Researcher: The target is an ABM domain-containing protein from Actinomycetota: MFVITRHTCPEQPEFLVNVKKMVAVLAKEPGFIEVLVGRSPDDAQTLVIVQKWDSIGNARRALNSGKNRMDVWPVMSSAQDEPTMFETLFEFKDGFGTDFESVLNQN

The starting nanobody, numbered sequentially along its chain, is: QVQLQESGGGLVQAGGSLRLSCAASGSIKSYAITTWYRQAPGKQREWVATMRGNWLMMYASSVEGRFTLSRDNAKNTVYLQMNSLKPEDTAVYYCNLRQGGVDYWGQGTQVTVSS

The two are predicted to dock like this:
């Protein structure tokens, strides 16, 4: 699964420092896989953070952990009001495709 | 066009509990940002708590550990559970809903905590 947040950020070097601090504490949490931070060429003030986690539950626990709040809140408080949590349905990597069963189709 | 209705305010003794509700007339998006503010007479409006979708909950230091956010998507309602209430929690409480880049506000509900 992955977490996507978009941020309008006029002070990008400082924001990226804060993102790296956040990643340092999240990377120690169960289920963390990887993170990418990108900037839009179509809107240079917009940054995206893409986090990959093994489960929605582990991502939520890590983001809401009291020990992480000092490093998470400064970054995530600026996330835009958009869909954020995504289950992986298909992954193509290293020449191989993998389909994943959607848990949203259950109850 | 979403309309918000706060409820659950009232008079309670110090140490008591109240649950505020913020009911929406339409669907609350799963990613919506819900924020509670409060304002005492003659004071500036104060941030209380924010729920970003169902993935991040944030609280002002003055209420952390005492107040808890939750939501019921089937009822289009967000809740603020207020425990261990103090006289300084006395205020009008407002909910804000942000979705699709638009802010919606309720009318407020009065909370009065007597000593």

Modeller: All structures and effects here come from prediction, not measurement, and real binding may differ.

Researcher: The first trial makes R98N and Q99L in the binder's CDR3. R98 forms a salt bridge with target D81, which Q99 only grazes. What is the expected effect on binding?

Modeller: They are expected to diminish it, so the starting design remains the incumbent. The variant has no reliable pose. Removing a positive charge beside D81 is a plausible cause, though Q99L may contribute.

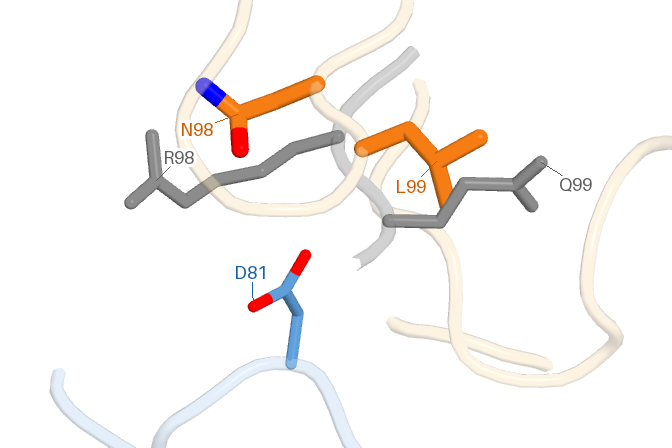
Binder mutations R98N and Q99L near target D81, with old side chains gray, new ones orange and target residues blue. Each close-up shows one of several predicted models, with close polar atoms joined by dashes; a bond that most other predictions lack is treated as absent in the text.

Researcher: Next are R52L and M58F in CDR2. R52 hydrogen-bonds to the target backbone at M76, S77 and A79, and M58 rests against target W73 and S77. Keep or toss?

Modeller: Toss; predicted binding is far worse, and the placement becomes uncertain. Leucine cannot replace those hydrogen bonds, and a rigid ring at 58 may fit poorly. Either could be responsible.

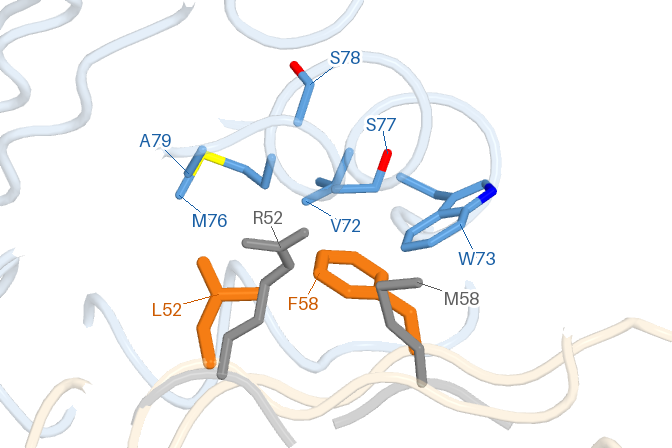
R52L and M58F beside target W73, M76, S77 and A79.

Researcher: Take I33R in CDR1 with R98K in CDR3. Both old residues touch target D81, R98 through its salt bridge. Does binding rise?

Modeller: Yes, it rises in the prediction, and this becomes the incumbent. K98 makes no lasting contact, but R33 now forms a salt bridge with D81, as does binder R52. The aspartate may be better served from these positions, though the two mutations' effects are not separated.

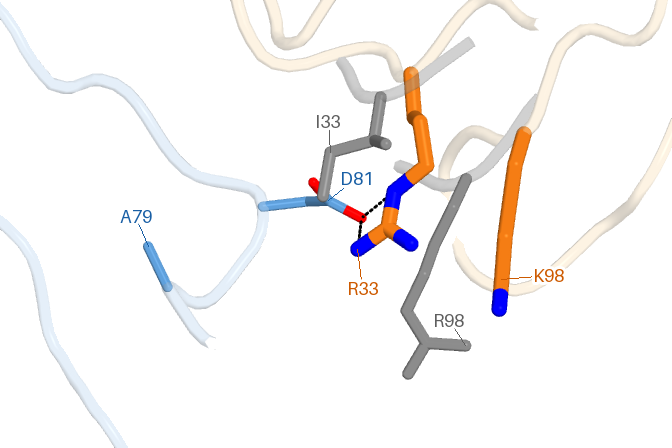
I33R and R98K near target A79 and D81.

Researcher: Tell me what D103E does to affinity. This CDR3 aspartate has no stable contact with the target.

Modeller: It leaves predicted affinity about unchanged, and the incumbent stays. Glutamate keeps the charge and makes no steady contact either, so the extra length probably matters little.

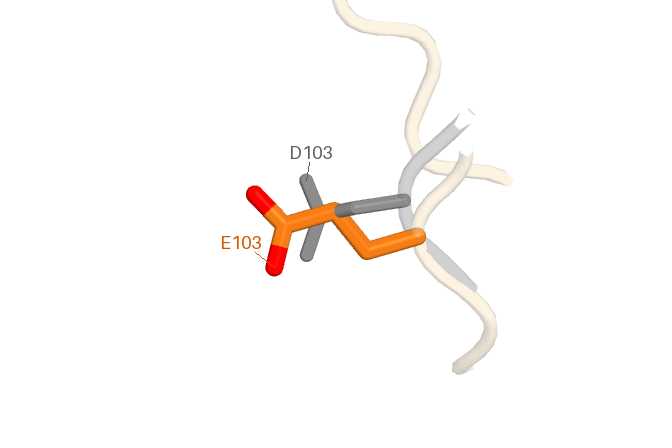
D103E, with no target residue close enough to draw.

Researcher: In CDR1, S30 brushes target P83, while Y31 lies against D81, E82 and P83. By your best estimate, do S30D and Y31W strengthen, weaken or preserve binding?

Modeller: They weaken it, by this estimate, and are dropped. W31 covers the same residues as tyrosine, while D30 loses the light touch on P83. An added negative charge near the acidic D81 and E82 may be unwelcome, but the larger ring could also be at fault.

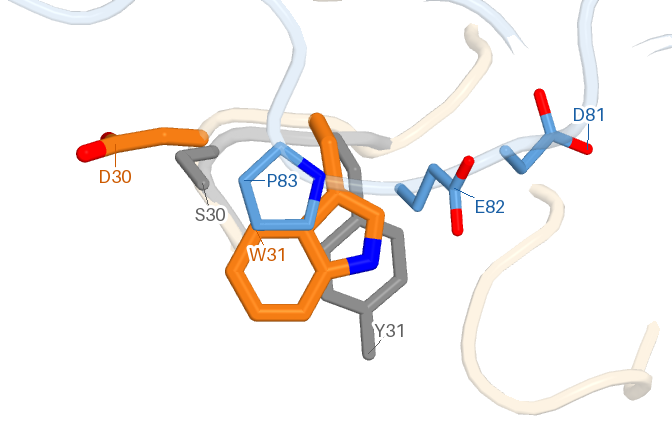
S30D and Y31W by target D81, E82 and P83.

Researcher: Now R52I with M58F. In the incumbent, R52 bonds to the backbone of target S77 and A79 and pairs with D81; M58 touches W73 and S77. What effect is expected?

Modeller: Binding is expected to diminish sharply, so the incumbent holds. Again no dependable pose emerges. Both trials with this pattern remove the arginine and put phenylalanine at 58, so they cannot tell us which matters more.

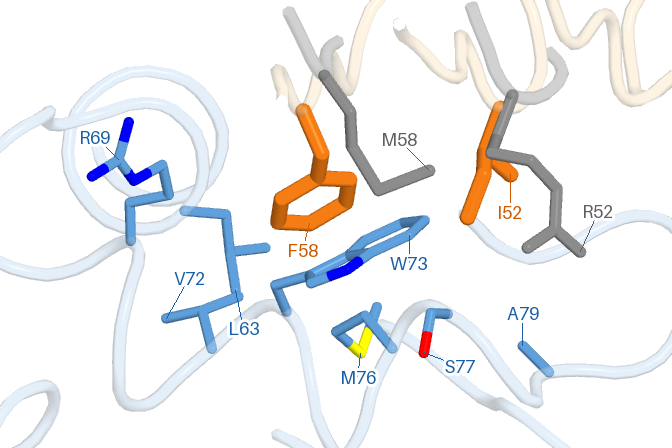
R52I and M58F near target W73, M76, S77 and A79.

Researcher: This trial combines R52V, G53F and M58G in CDR2. R52 and M58 start with those same contacts, and G53 has no steady one. Keep or toss?

Modeller: Keep; predicted binding improves greatly, giving a new incumbent with a shifted pose. F53 packs against target T5, M76, A79 and T84. Binder V52 and T50 meet W73, which G58 only skims, and R33 gains a hydrogen bond to the backbone of S77.

The ring probably fills a largely nonpolar patch that glycine could not reach, while smaller residues at 52 and 58 may permit the shift. The credit belongs to the set, but it shows that arginine at 52 is replaceable.

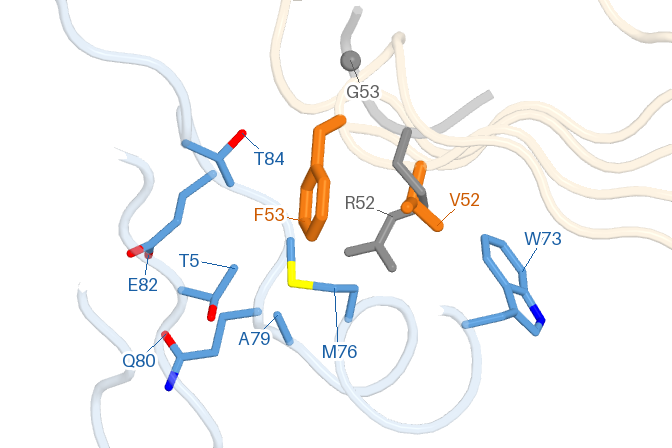
R52V and G53F among target T5, W73, M76, A79 and T84.

Researcher: I28 in CDR1 makes no lasting contact with the target. Does binding rise after I28V?

Modeller: Yes, computed binding rises, and V28 joins the incumbent. Valine makes no steady contact either. Elsewhere, binder W55 gains target V3, binder L56 loses N64, and binder R71 no longer sits near the like-charged target R60. The benefit may be indirect; the contacts do not show how it arises.

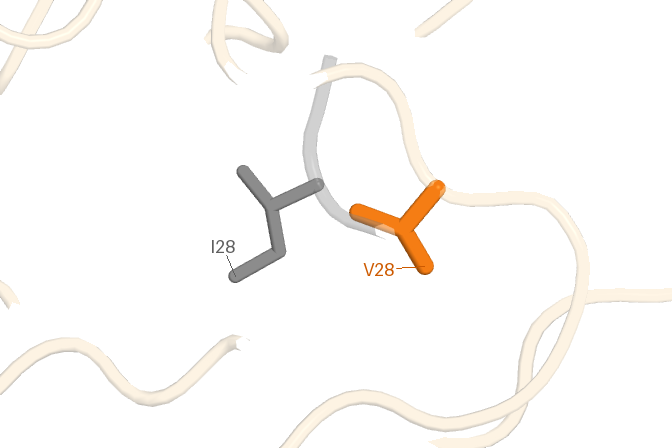
I28V, with the old binder laid onto the new pose and no target residue near enough to draw.

Researcher: In CDR2, L56 nestles against target L63, W73 and M76, and Y59 lies along target R69. What do L56F and Y59Q do to affinity?

Modeller: They lower predicted affinity a great deal and are discarded. F56 keeps leucine's partners and adds V72, but Q59 hardly reaches R69, and binder M57 loses its backbone hydrogen bond to that arginine. The looser hold on R69 may be the cost, or phenylalanine may be the wrong shape. Touching an extra residue does not guarantee a better fit.

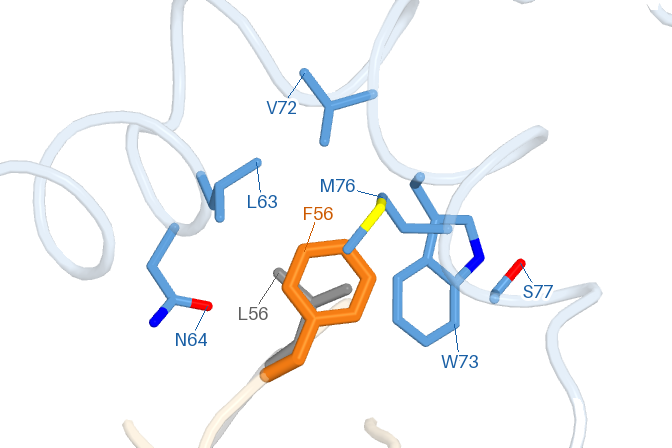
L56F among target L63, V72, W73 and M76.

Researcher: Consider R33I, V52R and F53G, all returns to starting residues. R33 holds target D81 and the backbone of S77 and A79, V52 touches W73, and F53 covers T5, M76, A79 and T84. What is your estimate?

Modeller: They weaken binding greatly, by this estimate, so the incumbent stands. R52 takes over the backbone hydrogen bonds, but I33 touches D81 without a salt bridge. G53 has no steady contact, and binder W55 trades V3 and R60 for T5, A79 and T84. These substitutes apparently cannot make up for the lost charge pair and ring.

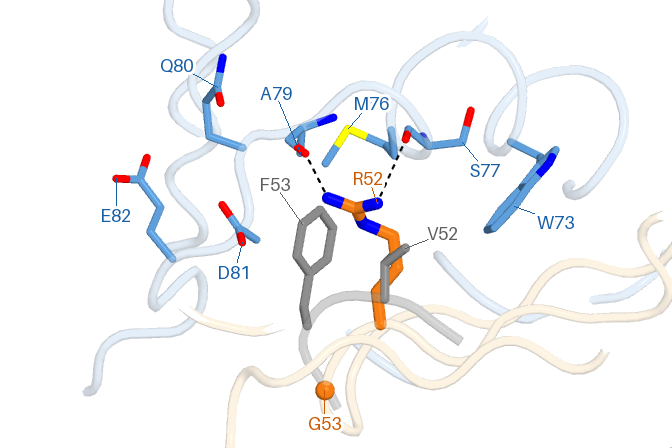
V52R and F53G near target W73, M76, S77, A79 and D81.

Researcher: What is expected of L56N alone, at the CDR2 leucine that touches target L63, W73 and M76?

Modeller: It is expected to diminish binding severely and is not kept. The model cannot place the variant with confidence. Asparagine is close to leucine in size, but its polar amide probably suits these hydrophobic neighbours poorly.

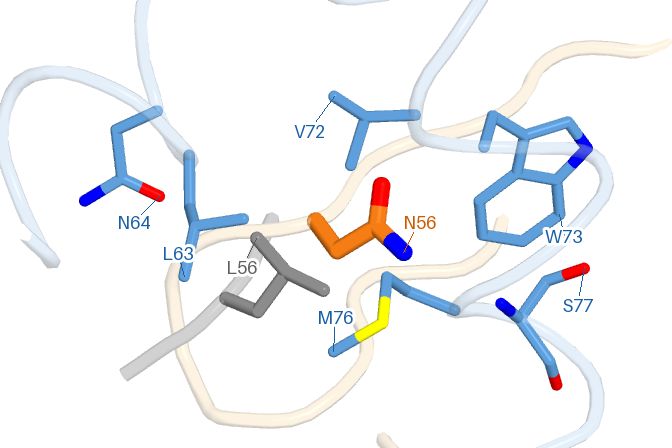
L56N beside target L63, W73 and M76.

Researcher: Next come V52I and F53G. V52 rests on target W73, and F53 on the patch around T5 and M76. Keep or toss?

Modeller: Toss; modelled binding worsens. I52 keeps W73 and adds S77, while G53 contributes no steady contact. Binder W55 again takes up T5, A79 and T84 but gives up V3, and binder Y31 loses P83. One ring seems to be covering ground that two shared, although V52I may play a part.

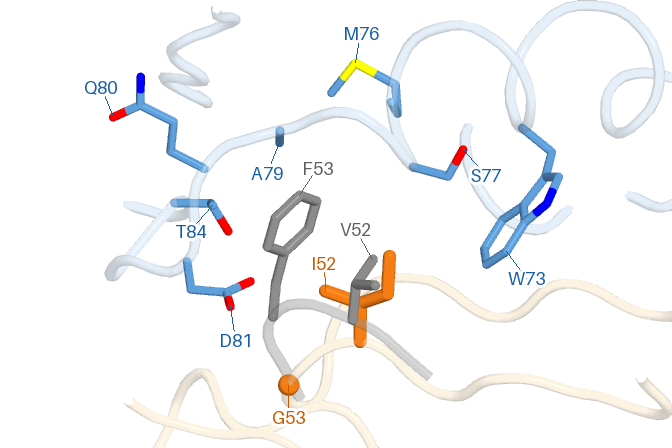
V52I and F53G near target W73, M76, S77, A79 and T84.

Researcher: L56V puts a smaller hydrophobic residue in place of the leucine against target L63, W73 and M76. Does binding rise?

Modeller: No, it falls steeply in the prediction, and the incumbent is unchanged. No convincing pose is found. Being nonpolar seems insufficient here: valine is shorter and branches closer to the backbone, so it may not reach into the site as leucine does.

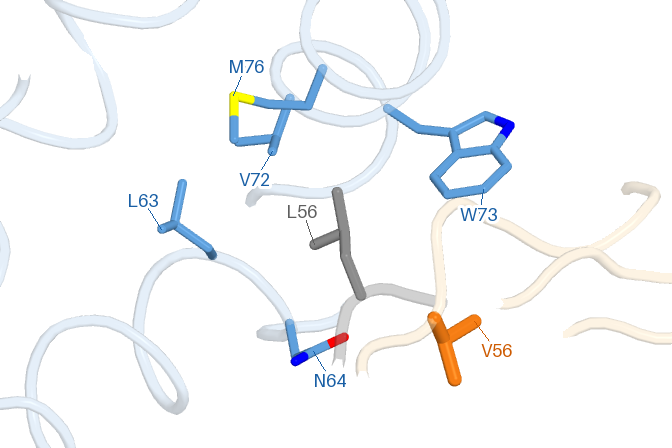
L56V laid onto the incumbent's pose, near target L63, W73 and M76.

Researcher: Tell me what R33I does to affinity by itself. R33 has the salt bridge with target D81 and the backbone hydrogen bonds to S77 and A79.

Modeller: It lowers predicted affinity considerably, so R33 stays. Isoleucine still touches D81 but can make none of those polar interactions. Binder F53 and W55 also lose M76, and W55 loses V3. This trial isolates the arginine and suggests that it helps seat CDR2 as well as matching a charge.

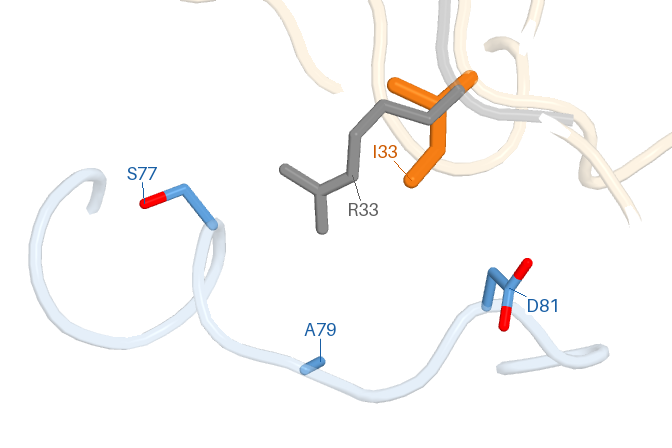
R33I beside target S77, A79 and D81.

Researcher: F53P in CDR2 comes with G100N in CDR3. F53 sits on target T5, M76, A79 and T84; G100 has no steady contact in the incumbent. Do they strengthen, weaken or preserve binding?

Modeller: They weaken it markedly, by this estimate, and are set aside. The pose is too uncertain to read. Proline removes the aromatic surface and restricts the backbone, which could distort CDR2, though G100N may add to the loss.

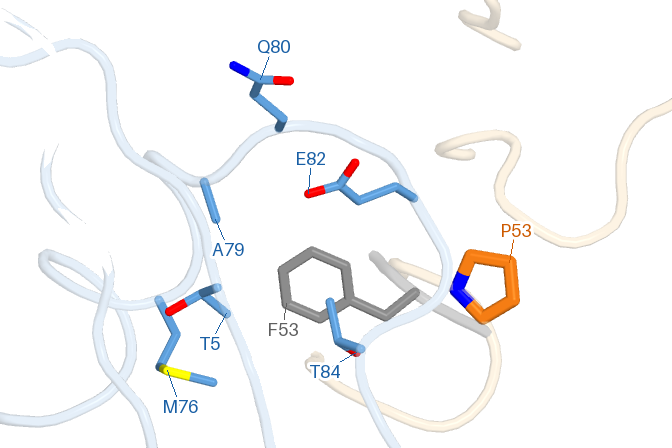
F53P laid onto the incumbent's pose, near target T5, M76, A79 and T84.

Researcher: Now pair F53P, at that same patch, with G58L. G58 lightly touches target R69 and W73. What is the expected effect?

Modeller: Binding is expected to drop heavily, leaving the incumbent in place. This variant also lacks a trustworthy pose. Proline is the common suspect in these two trials, but leucine at 58 might also crowd W73.

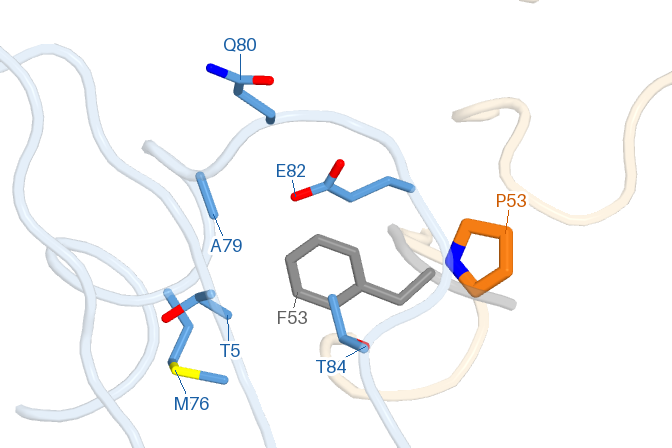
F53P overlaid on the incumbent's pose, beside target T5, M76, A79 and T84.

Researcher: Take V52E and M57I in CDR2. V52 lies against target W73, and M57's backbone hydrogen-bonds to N64 and R69. Keep or toss?

Modeller: Toss; predicted binding is much worse. I57 preserves the backbone bonds and E52 still touches W73, but F53 loses T5 and M76, and R33 no longer packs against D81. A negative charge beside the tryptophan and near D81 is the likelier problem, although M57I is not cleared.

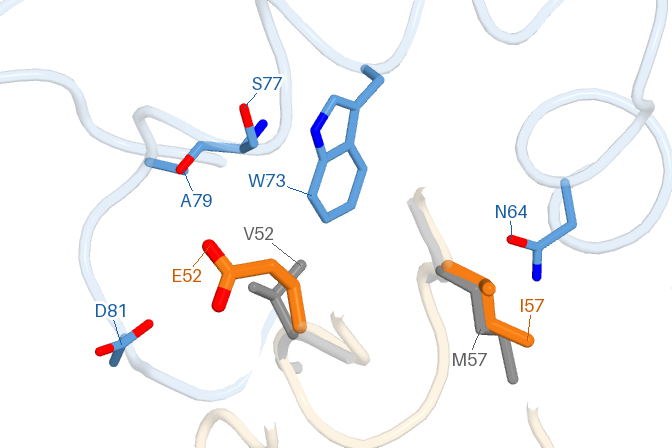
V52E and M57I near target N64, W73, S77 and D81.

Researcher: Which design is best overall, and what does this target want?

Modeller: The best carries I28V, I33R, R52V, G53F, M58G and R98K. It is predicted to bind far better than the start, with a confidently modelled interface: QVQLQESGGGLVQAGGSLRLSCAASGSVKSYARTTWYRQAPGKQREWVATMVFNWLMGYASSVEGRFTLSRDNAKNTVYLQMNSLKPEDTAVYYCNLKQGGVDYWGQGTQVTVSS

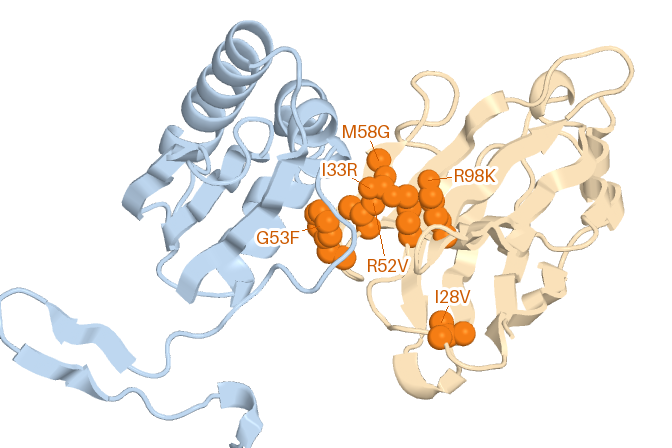
The final complex, target pale blue and binder pale orange, with side chains that differ from the start as orange spheres.

Modeller: The predictions favor a hydrophobic CDR2 flanked by charge pairs. An aromatic F53 covers target T5, M76, A79 and T84, beside W55 on V3, R60, L63, M76 and M85. Leucine at 56 fits L63, W73 and M76, and binder W47, T50 and V52 also meet W73, with glycine at 58 perhaps leaving room.

On one flank, arginine at 33 pairs with target D81 and bonds to the backbone of S77 and A79, while Y31 lies along D81, E82 and P83. On the other, target R69 meets binder Y59, E64 and the backbone of M57. W55 and E64 are never varied, so their importance rests on contacts alone.

The clearest things to avoid are losing R33 and making position 56 shorter or polar. From combined mutations, the predictions also disfavor glycine or proline at 53, acidic residues at 30 or 52, bulk at 58 and glutamine at 59.